Scientist: The surface our antibody Fv covers on this bacterial YdhG-like domain-containing protein consists of strands and loops, mixing aromatic and aliphatic side chains with charged ones.

The target is: MNQDLQEYINTYGADIQNLFTELRKLIFQSVSTEIDKELWAKLPSFYVGKNFIRIIPFKDHINIEASAIMEHKKELDNFKLTPRGMLQLYAHQAIPYNVLQTILKKTLAG

The starting Fv is: VH: QVQLKESGPGLVAPSQSLSITCTVSGFSLTSYNVNWIRQPPGKGLEWLGMIWFDGDTDYNSALKSRLSITKDNSKSQVFLKMNSLQTDDTARYYCARGLGFGSLARILHYWGQGTLVTVSA VL: DIQMTQTTSSLSASLGDRVTISCRASHDINEYLNWYQQKPDGTLKLLIYYAYILDSGVPSRFSGSGSGTDYSLTISNLEQEDVATYFCQQSETDEPTFGGGTKLEIK

Co-folded model of the target and the binder:
Amino acid sequence: MNQDLQEYINTYGADIQNLFTELRKLIFQSVSTEIDKELWAKLPSFYVGKNFIRIIPFKDHINIEASAIMEHKKELDNFKLTPRGMLQLYAHQAIPYNVLQTILKKTLAG
Amino acid sequence: QVQLKESGPGLVAPSQSLSITCTVSGFSLTSYNVNWIRQPPGKGLEWLGMIWFDGDTDYNSALKSRLSITKDNSKSQVFLKMNSLQTDDTARYYCARGLGFGSLARILHYWGQGTLVTVSA
Amino acid sequence: DIQMTQTTSSLSASLGDRVTISCRASHDINEYLNWYQQKPDGTLKLLIYYAYILDSGVPSRFSGSGSGTDYSLTISNLEQEDVATYFCQQSETDEPTFGGGTKLEIK
Repeated sequence: MNQDLQEYINTYGADIQNLFTELRKLIFQSVSTEIDKELWAKLPSFYVGKNFIRIIPFKDHINIEASAIMEHKKELDNFKLTPRGMLQLYAHQAIPYNVLQTILKKTLAG
Repeated sequence: QVQLKESGPGLVAPSQSLSITCTVSGFSLTSYNVNWIRQPPGKGLEWLGMIWFDGDTDYNSALKSRLSITKDNSKSQVFLKMNSLQTDDTARYYCARGLGFGSLARILHYWGQGTLVTVSA
Repeated sequence: DIQMTQTTSSLSASLGDRVTISCRASHDINEYLNWYQQKPDGTLKLLIYYAYILDSGVPSRFSGSGSGTDYSLTISNLEQEDVATYFCQQSETDEPTFGGGTKLEIK
């Protein structure tokens, strides 16, 4: 993990750090190609070329920015989607691994 | 060093068209998005639109029929054109580089100094 | 459209003070709230994005807070260089909108 990214995530509570760690694992599991970078503008941002996943941590939740989220919104009806189409995951929610992996694969493949 | 600089006509008559050039340095227009913002004298800020790294554009819906944003990547220039000017289009016009892609595109990281355009008969 | 309201248009404070500038959105903007500083000469600078992240080079006496529809910018230990107008901006939607600004003066 990038050292600056680790330092940034360490400023959050343990439940957000754990959620981030699981999401990062899923992102790396969702591609066969190398992730080009993991950070942009102090935010966890995972790139394959110009395609990206962005993780935006807050005090009690994480927003996930991925272009394919809106294509799968019916499969995410138990979760809040922001008007911009980001998926909100609260620290106590079960991660929707199957649909999220599909979203991450589509997003990073372009 | 990232820089943006606006160059415009200063004074324009009503019903004419406005053309402003944003000249950038320190980054490539193929890697960043550029936004346009205006500020009437003594008033707040209004987002006008943007041009994406790939040349796609988005516009303020209230002004879209009068706006055109284009660019020349090789000259590091972004162009704003606004038709059918009225006196209430008098403002300082700014270009600004977005912070990144996606949700960061409309977060205005580096700004030009702005250029005053006065629309007066 | 999401309307952004800064109820206080002008604020006077003394050097060393702690000041808070408020910004309210007409709809939940999910912490996509940014703060800009406009100096008297008209130059603009990003201070804070996503409600709480300081841009590089911004002094740590600036901080952001809030969620949902209510947000604040706090300046601790006010300095002369902080004389400026402060604008909030939502970037939740494809047409970002700004608050009306809060002009900060040193008395």

Colleague: The structures are computed, and every ranking reflects a predicted interface, with no affinity measured. Numbering is sequential along each chain, rather than by an antibody scheme.

Scientist: What happens with heavy-chain Gly102 to Tyr and light-chain Ser56 to Glu?

Colleague: The design ranks far lower, with no reliable binding arrangement. Gly102 originally grazes target Phe52, Glu65 and Arg84, and Ser56 grazes target Lys42. A ring may not fit where glycine sits. We keep the parent sequence, our best so far, unless a design outranks it.

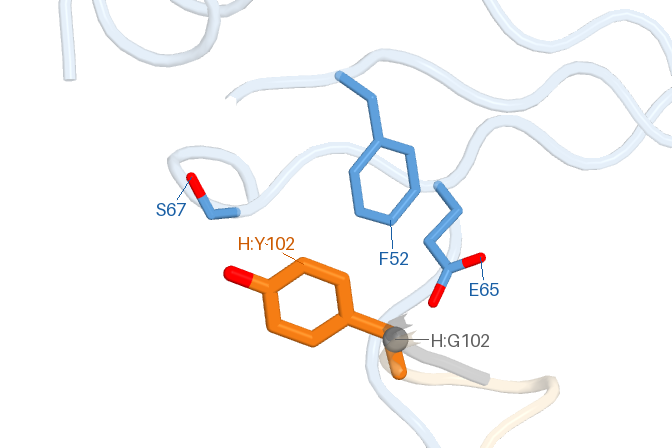
Heavy-chain Gly102 to Tyr near target Phe52 and Glu65, with old side chains gray, new ones orange and target residues blue. In every panel, a dashed line is a polar contact in that particular model; the text follows the consensus of the predictions, so the two can differ.

Scientist: And heavy-chain Gly100 to Asp with light-chain Leu54 to Asp?

Colleague: Predicted affinity is far lower. In the parent sequence, Gly100 skims target Trp40 and Leu54's backbone hydrogen-bonds to target Lys42. Burying a carboxylate could be costly, but the new complex is too uncertain to interpret.

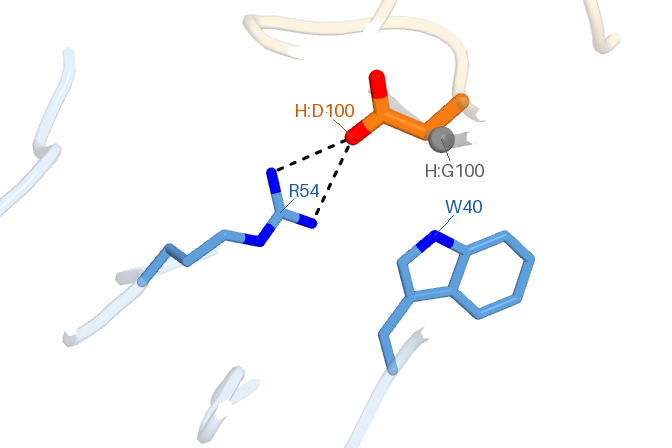
Heavy-chain Gly100 to Asp beside target Trp40 and Arg54.

Scientist: What about light-chain Tyr52 to Leu and Ser56 to Gly?

Colleague: That ranks lower. Tyr52's packing against target Phe58 disappears, as does Ser56's slight contact with target Lys42. Light-chain Glu92 also loses its hydrogen bond to target Arg84's backbone.

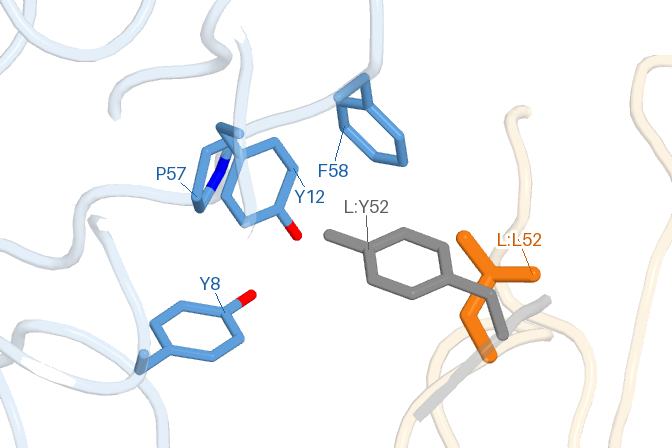
Light-chain Tyr52 to Leu near target Tyr8 and Phe58.

Scientist: Heavy-chain Arg106 to Tyr with light-chain Glu92 to Asp?

Colleague: This is expected to be a stronger binder and becomes the parent sequence. Arg106, in CDR-H3, puts positive charge beside target Arg84; tyrosine packs there instead, plausibly relieving repulsion. The shorter Asp92 still rests on target Pro83 but gives up hydrogen bonding to Arg84.

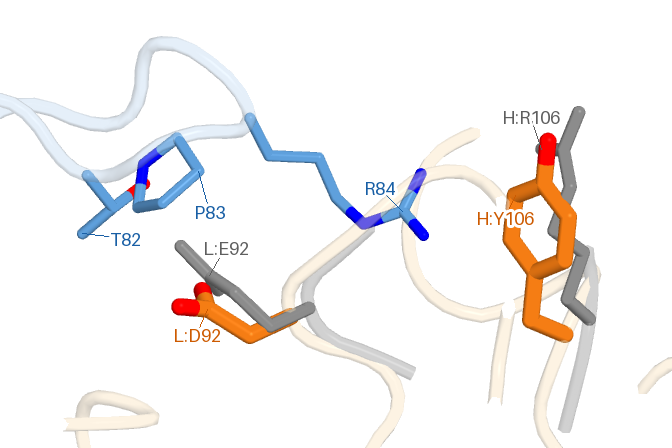
Heavy-chain Arg106 to Tyr and light-chain Glu92 to Asp around target Pro83 and Arg84.

Scientist: Heavy-chain Tyr106 to Phe, plus light-chain Ser56 to Thr?

Colleague: The ranking holds about level, so neither is kept. Phenylalanine also lies against target Arg84, suggesting the hydroxyl is dispensable. Threonine, like serine, only brushes target Lys42.

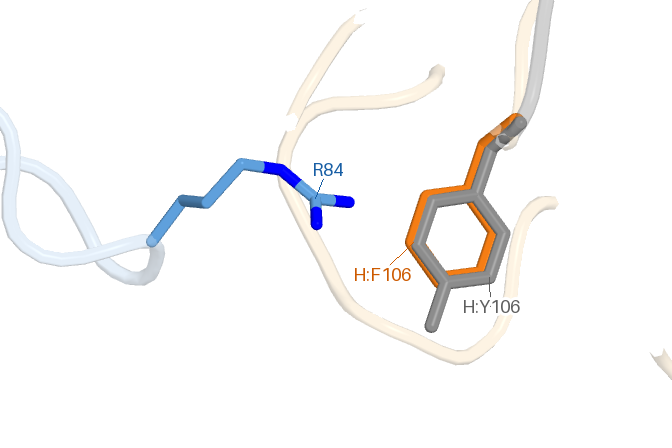
Heavy-chain Tyr106 to Phe beside target Arg84.

Scientist: How do heavy-chain Ser103 to Arg and light-chain Tyr32 to Glu fare?

Colleague: Predicted affinity is lower. Arginine loses serine's side-chain hydrogen bond to target Glu65 and brings like charge near target Arg84, which loses its packing with heavy-chain Tyr106. Glu32 still meets target Met86, but sheds tyrosine's contacts with target Ile56, Asn63 and Thr82.

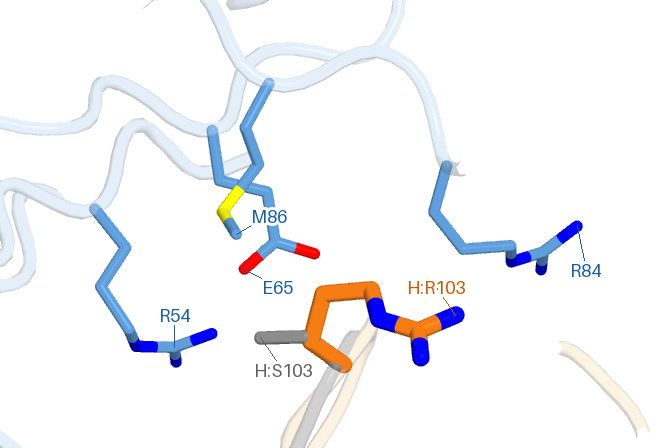
Heavy-chain Ser103 to Arg among target Glu65, Arg84 and Met86.

Scientist: Light-chain Tyr49 to Thr and Thr93 to Ser?

Colleague: Expect a much weaker binder. Framework Tyr49 packs against target Ala41 and hydrogen-bonds to its backbone; threonine seems too short for either. Ser93 preserves the backbone bond to target Arg84, making the lost tyrosine the likelier cause.

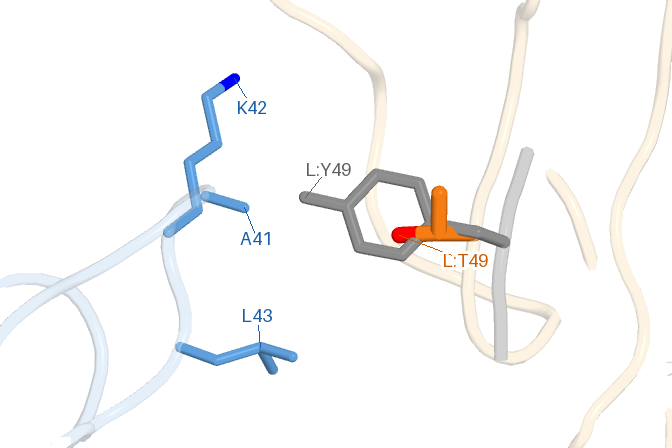
Light-chain Tyr49 to Thr near target Ala41, Lys42 and Leu43.

Scientist: And light-chain Tyr50 to Ile with Thr93 to Val?

Colleague: It ranks higher, and both swaps carry forward. In CDR-L2, Ile50 covers target Ile56 and Phe58, leaving target Leu43 to heavy-chain Leu104. Val93 trades a backbone bond to target Arg84 for packing on target Pro83, while light-chain Asp94's salt bridge to Arg84 gives way to a backbone bond. Better nonpolar fit may explain the gain.

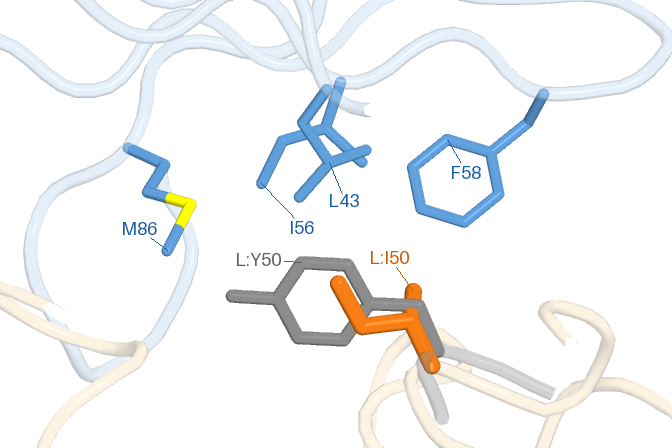
Light-chain Tyr50 to Ile among target Leu43, Ile56 and Phe58.

Scientist: Heavy-chain Phe101 to Lys with light-chain Val93 to Ile?

Colleague: Predicted affinity is essentially unchanged, so the parent sequence stays. Lysine retains contact with target Phe52 and Arg54, and isoleucine with target Pro83. Contacts with target Tyr47, Lys50 and Thr82 are lost at no evident net cost.

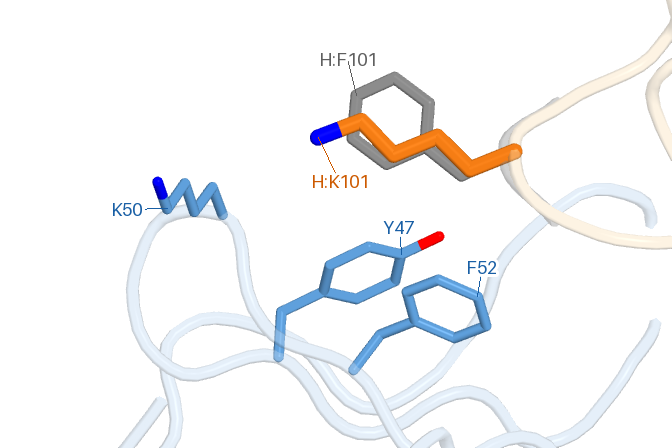
Heavy-chain Phe101 to Lys near target Tyr47, Lys50 and Phe52.

Scientist: What of heavy-chain Gly102 to Ile and light-chain Asp92 to Glu?

Colleague: That design ranks far lower. Isoleucine presses against target Glu65, while heavy-chain Thr30, Phe53 and Phe101 lose target Lys50, as though the bulk displaces the loops. Glu92 adds a backbone bond to target Arg84, without rescuing the design.

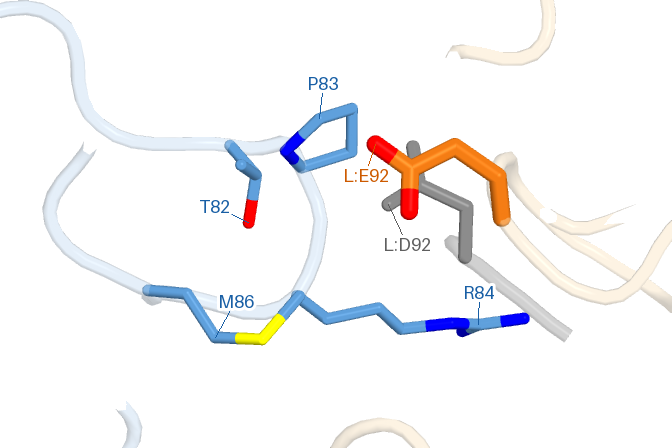
Light-chain Asp92 to Glu beside target Pro83 and Arg84.

Scientist: Heavy-chain Phe53 to Leu and Tyr106 to Lys?

Colleague: The prediction is a weaker binder. Leucine loses phenylalanine's contact with target Lys50, and lysine puts positive charge back beside target Arg84, probably restoring repulsion. Light-chain hydrogen bonding to target Asn63 and Arg84 also suffers.

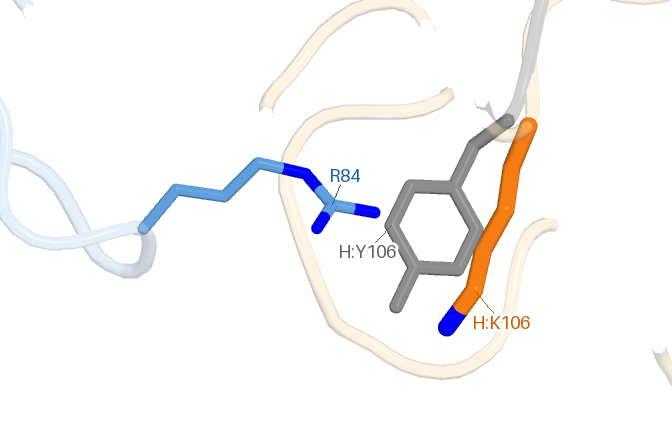
Heavy-chain Tyr106 to Lys beside target Arg84.

Scientist: Light-chain Tyr32 to Glu, now with Ser91 to Gly?

Colleague: It ranks about the same and isn't adopted. Gly91 keeps the backbone bond to target Arg84. Glu32 loses the hydrogen bond to target Asn63 and most packing against target Ile56 and Met86, so the contacts don't explain the tie.

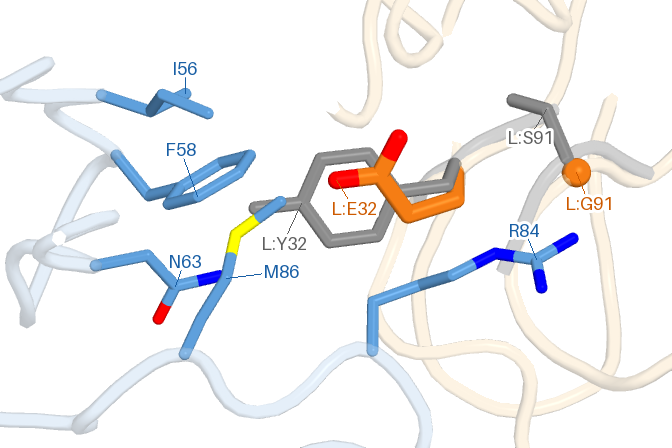
Light-chain Tyr32 to Glu and Ser91 to Gly near target Asn63, Arg84 and Met86.

Scientist: Heavy-chain Tyr32 to Arg with light-chain Asp92 to Glu?

Colleague: Predicted affinity is lower. Arginine still lies against target Trp40, and Glu92 gains a backbone bond to target Arg84. However, light-chain Asp28 loses its salt bridge to target Lys80, and neighboring Asn30 lets go of target Lys80 and Thr82, which may outweigh that gain.

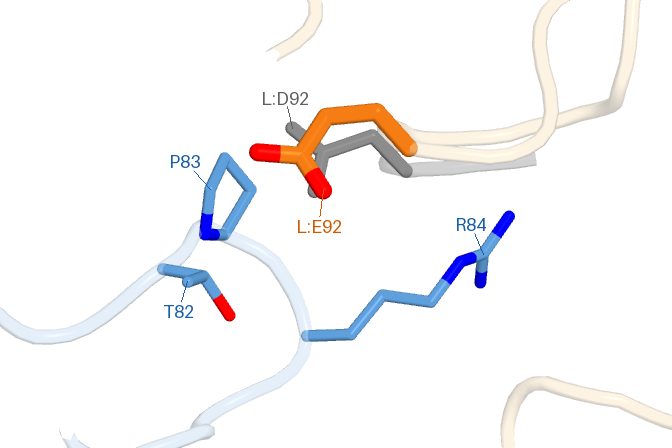
Light-chain Asp92 to Glu near target Thr82, Pro83 and Arg84.

Scientist: How about heavy-chain Asn33 to Ala and Phe101 to Pro?

Colleague: Predicted affinity is higher, making this the parent sequence. Pro101 keeps the packing against target Tyr47 and Phe52 and the backbone bond to target Arg54, and exchanges target Lys50 for Trp40. Its ring may also stiffen CDR-H3. Neither Asn33 nor Ala33 consistently touches the target, though that swap could act indirectly.

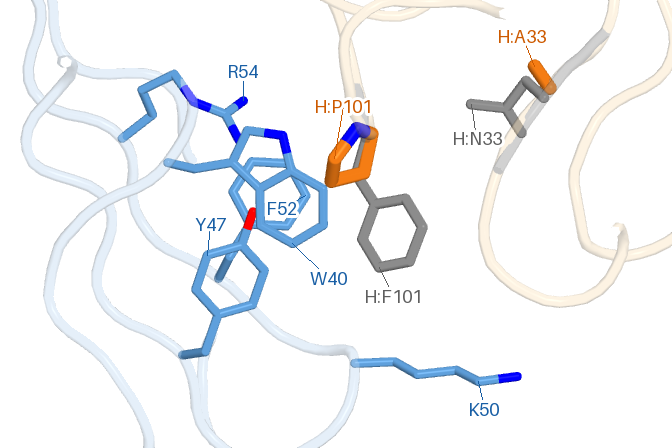
Heavy-chain Phe101 to Pro and Asn33 to Ala with target Trp40, Tyr47 and Phe52.

Scientist: Heavy-chain Tyr106 to His with light-chain Glu31 to Asp?

Colleague: This ranks lower. Histidine still packs against target Arg84 and adds a hydrogen bond, while Asp31 stays against target Phe58. The contacts offer no clear reason for the drop.

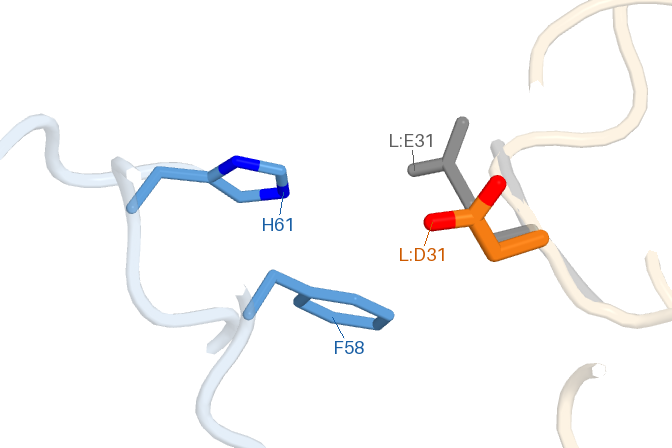
Light-chain Glu31 to Asp near target Phe58 and His61.

Scientist: Heavy-chain Ser103 to Leu and light-chain Ile50 to Tyr?

Colleague: That is expected to be a weaker binder. Leucine packs against target Glu65, Arg84 and Met86 but cannot replace serine's side-chain hydrogen bond to Glu65. Tyr50 leaves target Phe58 and takes over target Leu43 from heavy-chain Leu104.

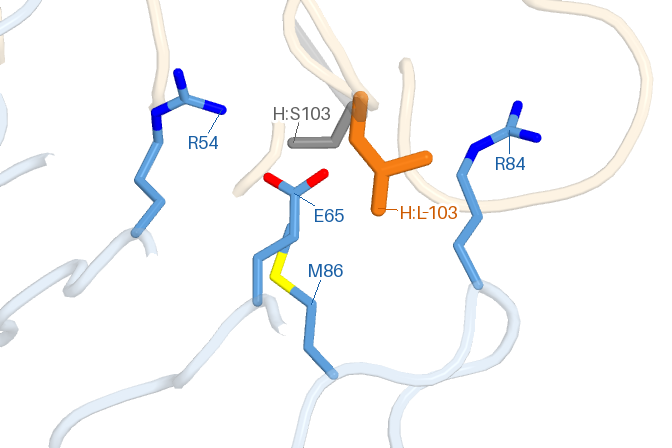
Heavy-chain Ser103 to Leu among target Glu65, Arg84 and Met86.

Scientist: And heavy-chain Trp52 to His with light-chain Ile50 to Tyr?

Colleague: It ranks lower. Neither Trp52 nor His52 has a lasting target contact. Tyr50 again gives up target Phe58, and heavy-chain Leu104 again loses target Leu43. The repetition points toward tyrosine, although its effect is never isolated.

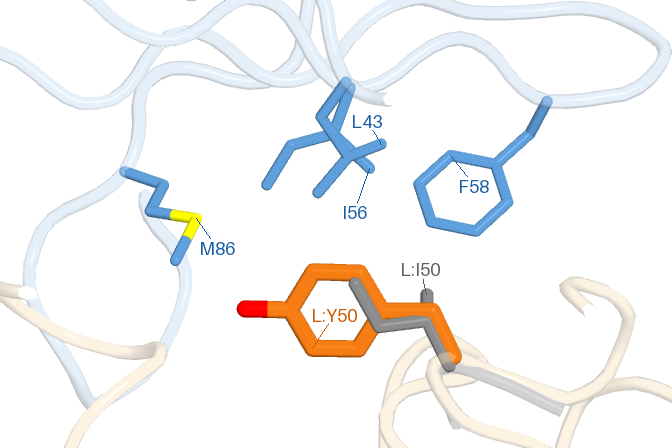
Light-chain Ile50 to Tyr among target Leu43, Ile56 and Phe58.

Scientist: Which design comes out best overall?

Colleague: The one with heavy-chain Ala33, Pro101 and Tyr106 and light-chain Ile50, Asp92 and Val93. It ranks far higher than the start, with a confidently predicted interface.

Its sequence is: VH: QVQLKESGPGLVAPSQSLSITCTVSGFSLTSYAVNWIRQPPGKGLEWLGMIWFDGDTDYNSALKSRLSITKDNSKSQVFLKMNSLQTDDTARYYCARGLGPGSLAYILHYWGQGTLVTVSA VL: DIQMTQTTSSLSASLGDRVTISCRASHDINEYLNWYQQKPDGTLKLLIYIAYILDSGVPSRFSGSGSGTDYSLTISNLEQEDVATYFCQQSDVDEPTFGGGTKLEIK

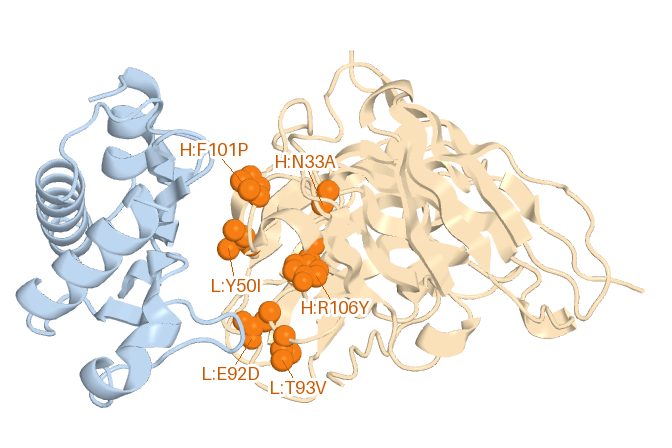
The final complex, target pale blue and binder pale orange, with changed side chains as orange spheres.

Scientist: So what does this target want from a binder?

Colleague: Because the swaps come in pairs, individual preferences are inferences. In heavy-chain CDR-H3, the predictions favor proline at 101 against the target's aromatic patch, glycines at 100 and 102, serine's small hydroxyl at 103 for target Glu65, and tyrosine or phenylalanine at 106 against target Arg84.

On the light chain, they favor Tyr49 reaching target Ala41, a branched aliphatic at 50 over target Ile56 and Phe58, and the short Asp92 with valine or isoleucine at 93 against target Pro83. They argue against bulk at heavy-chain 102, shortening light-chain Tyr49, and placing positive charge beside target Arg84.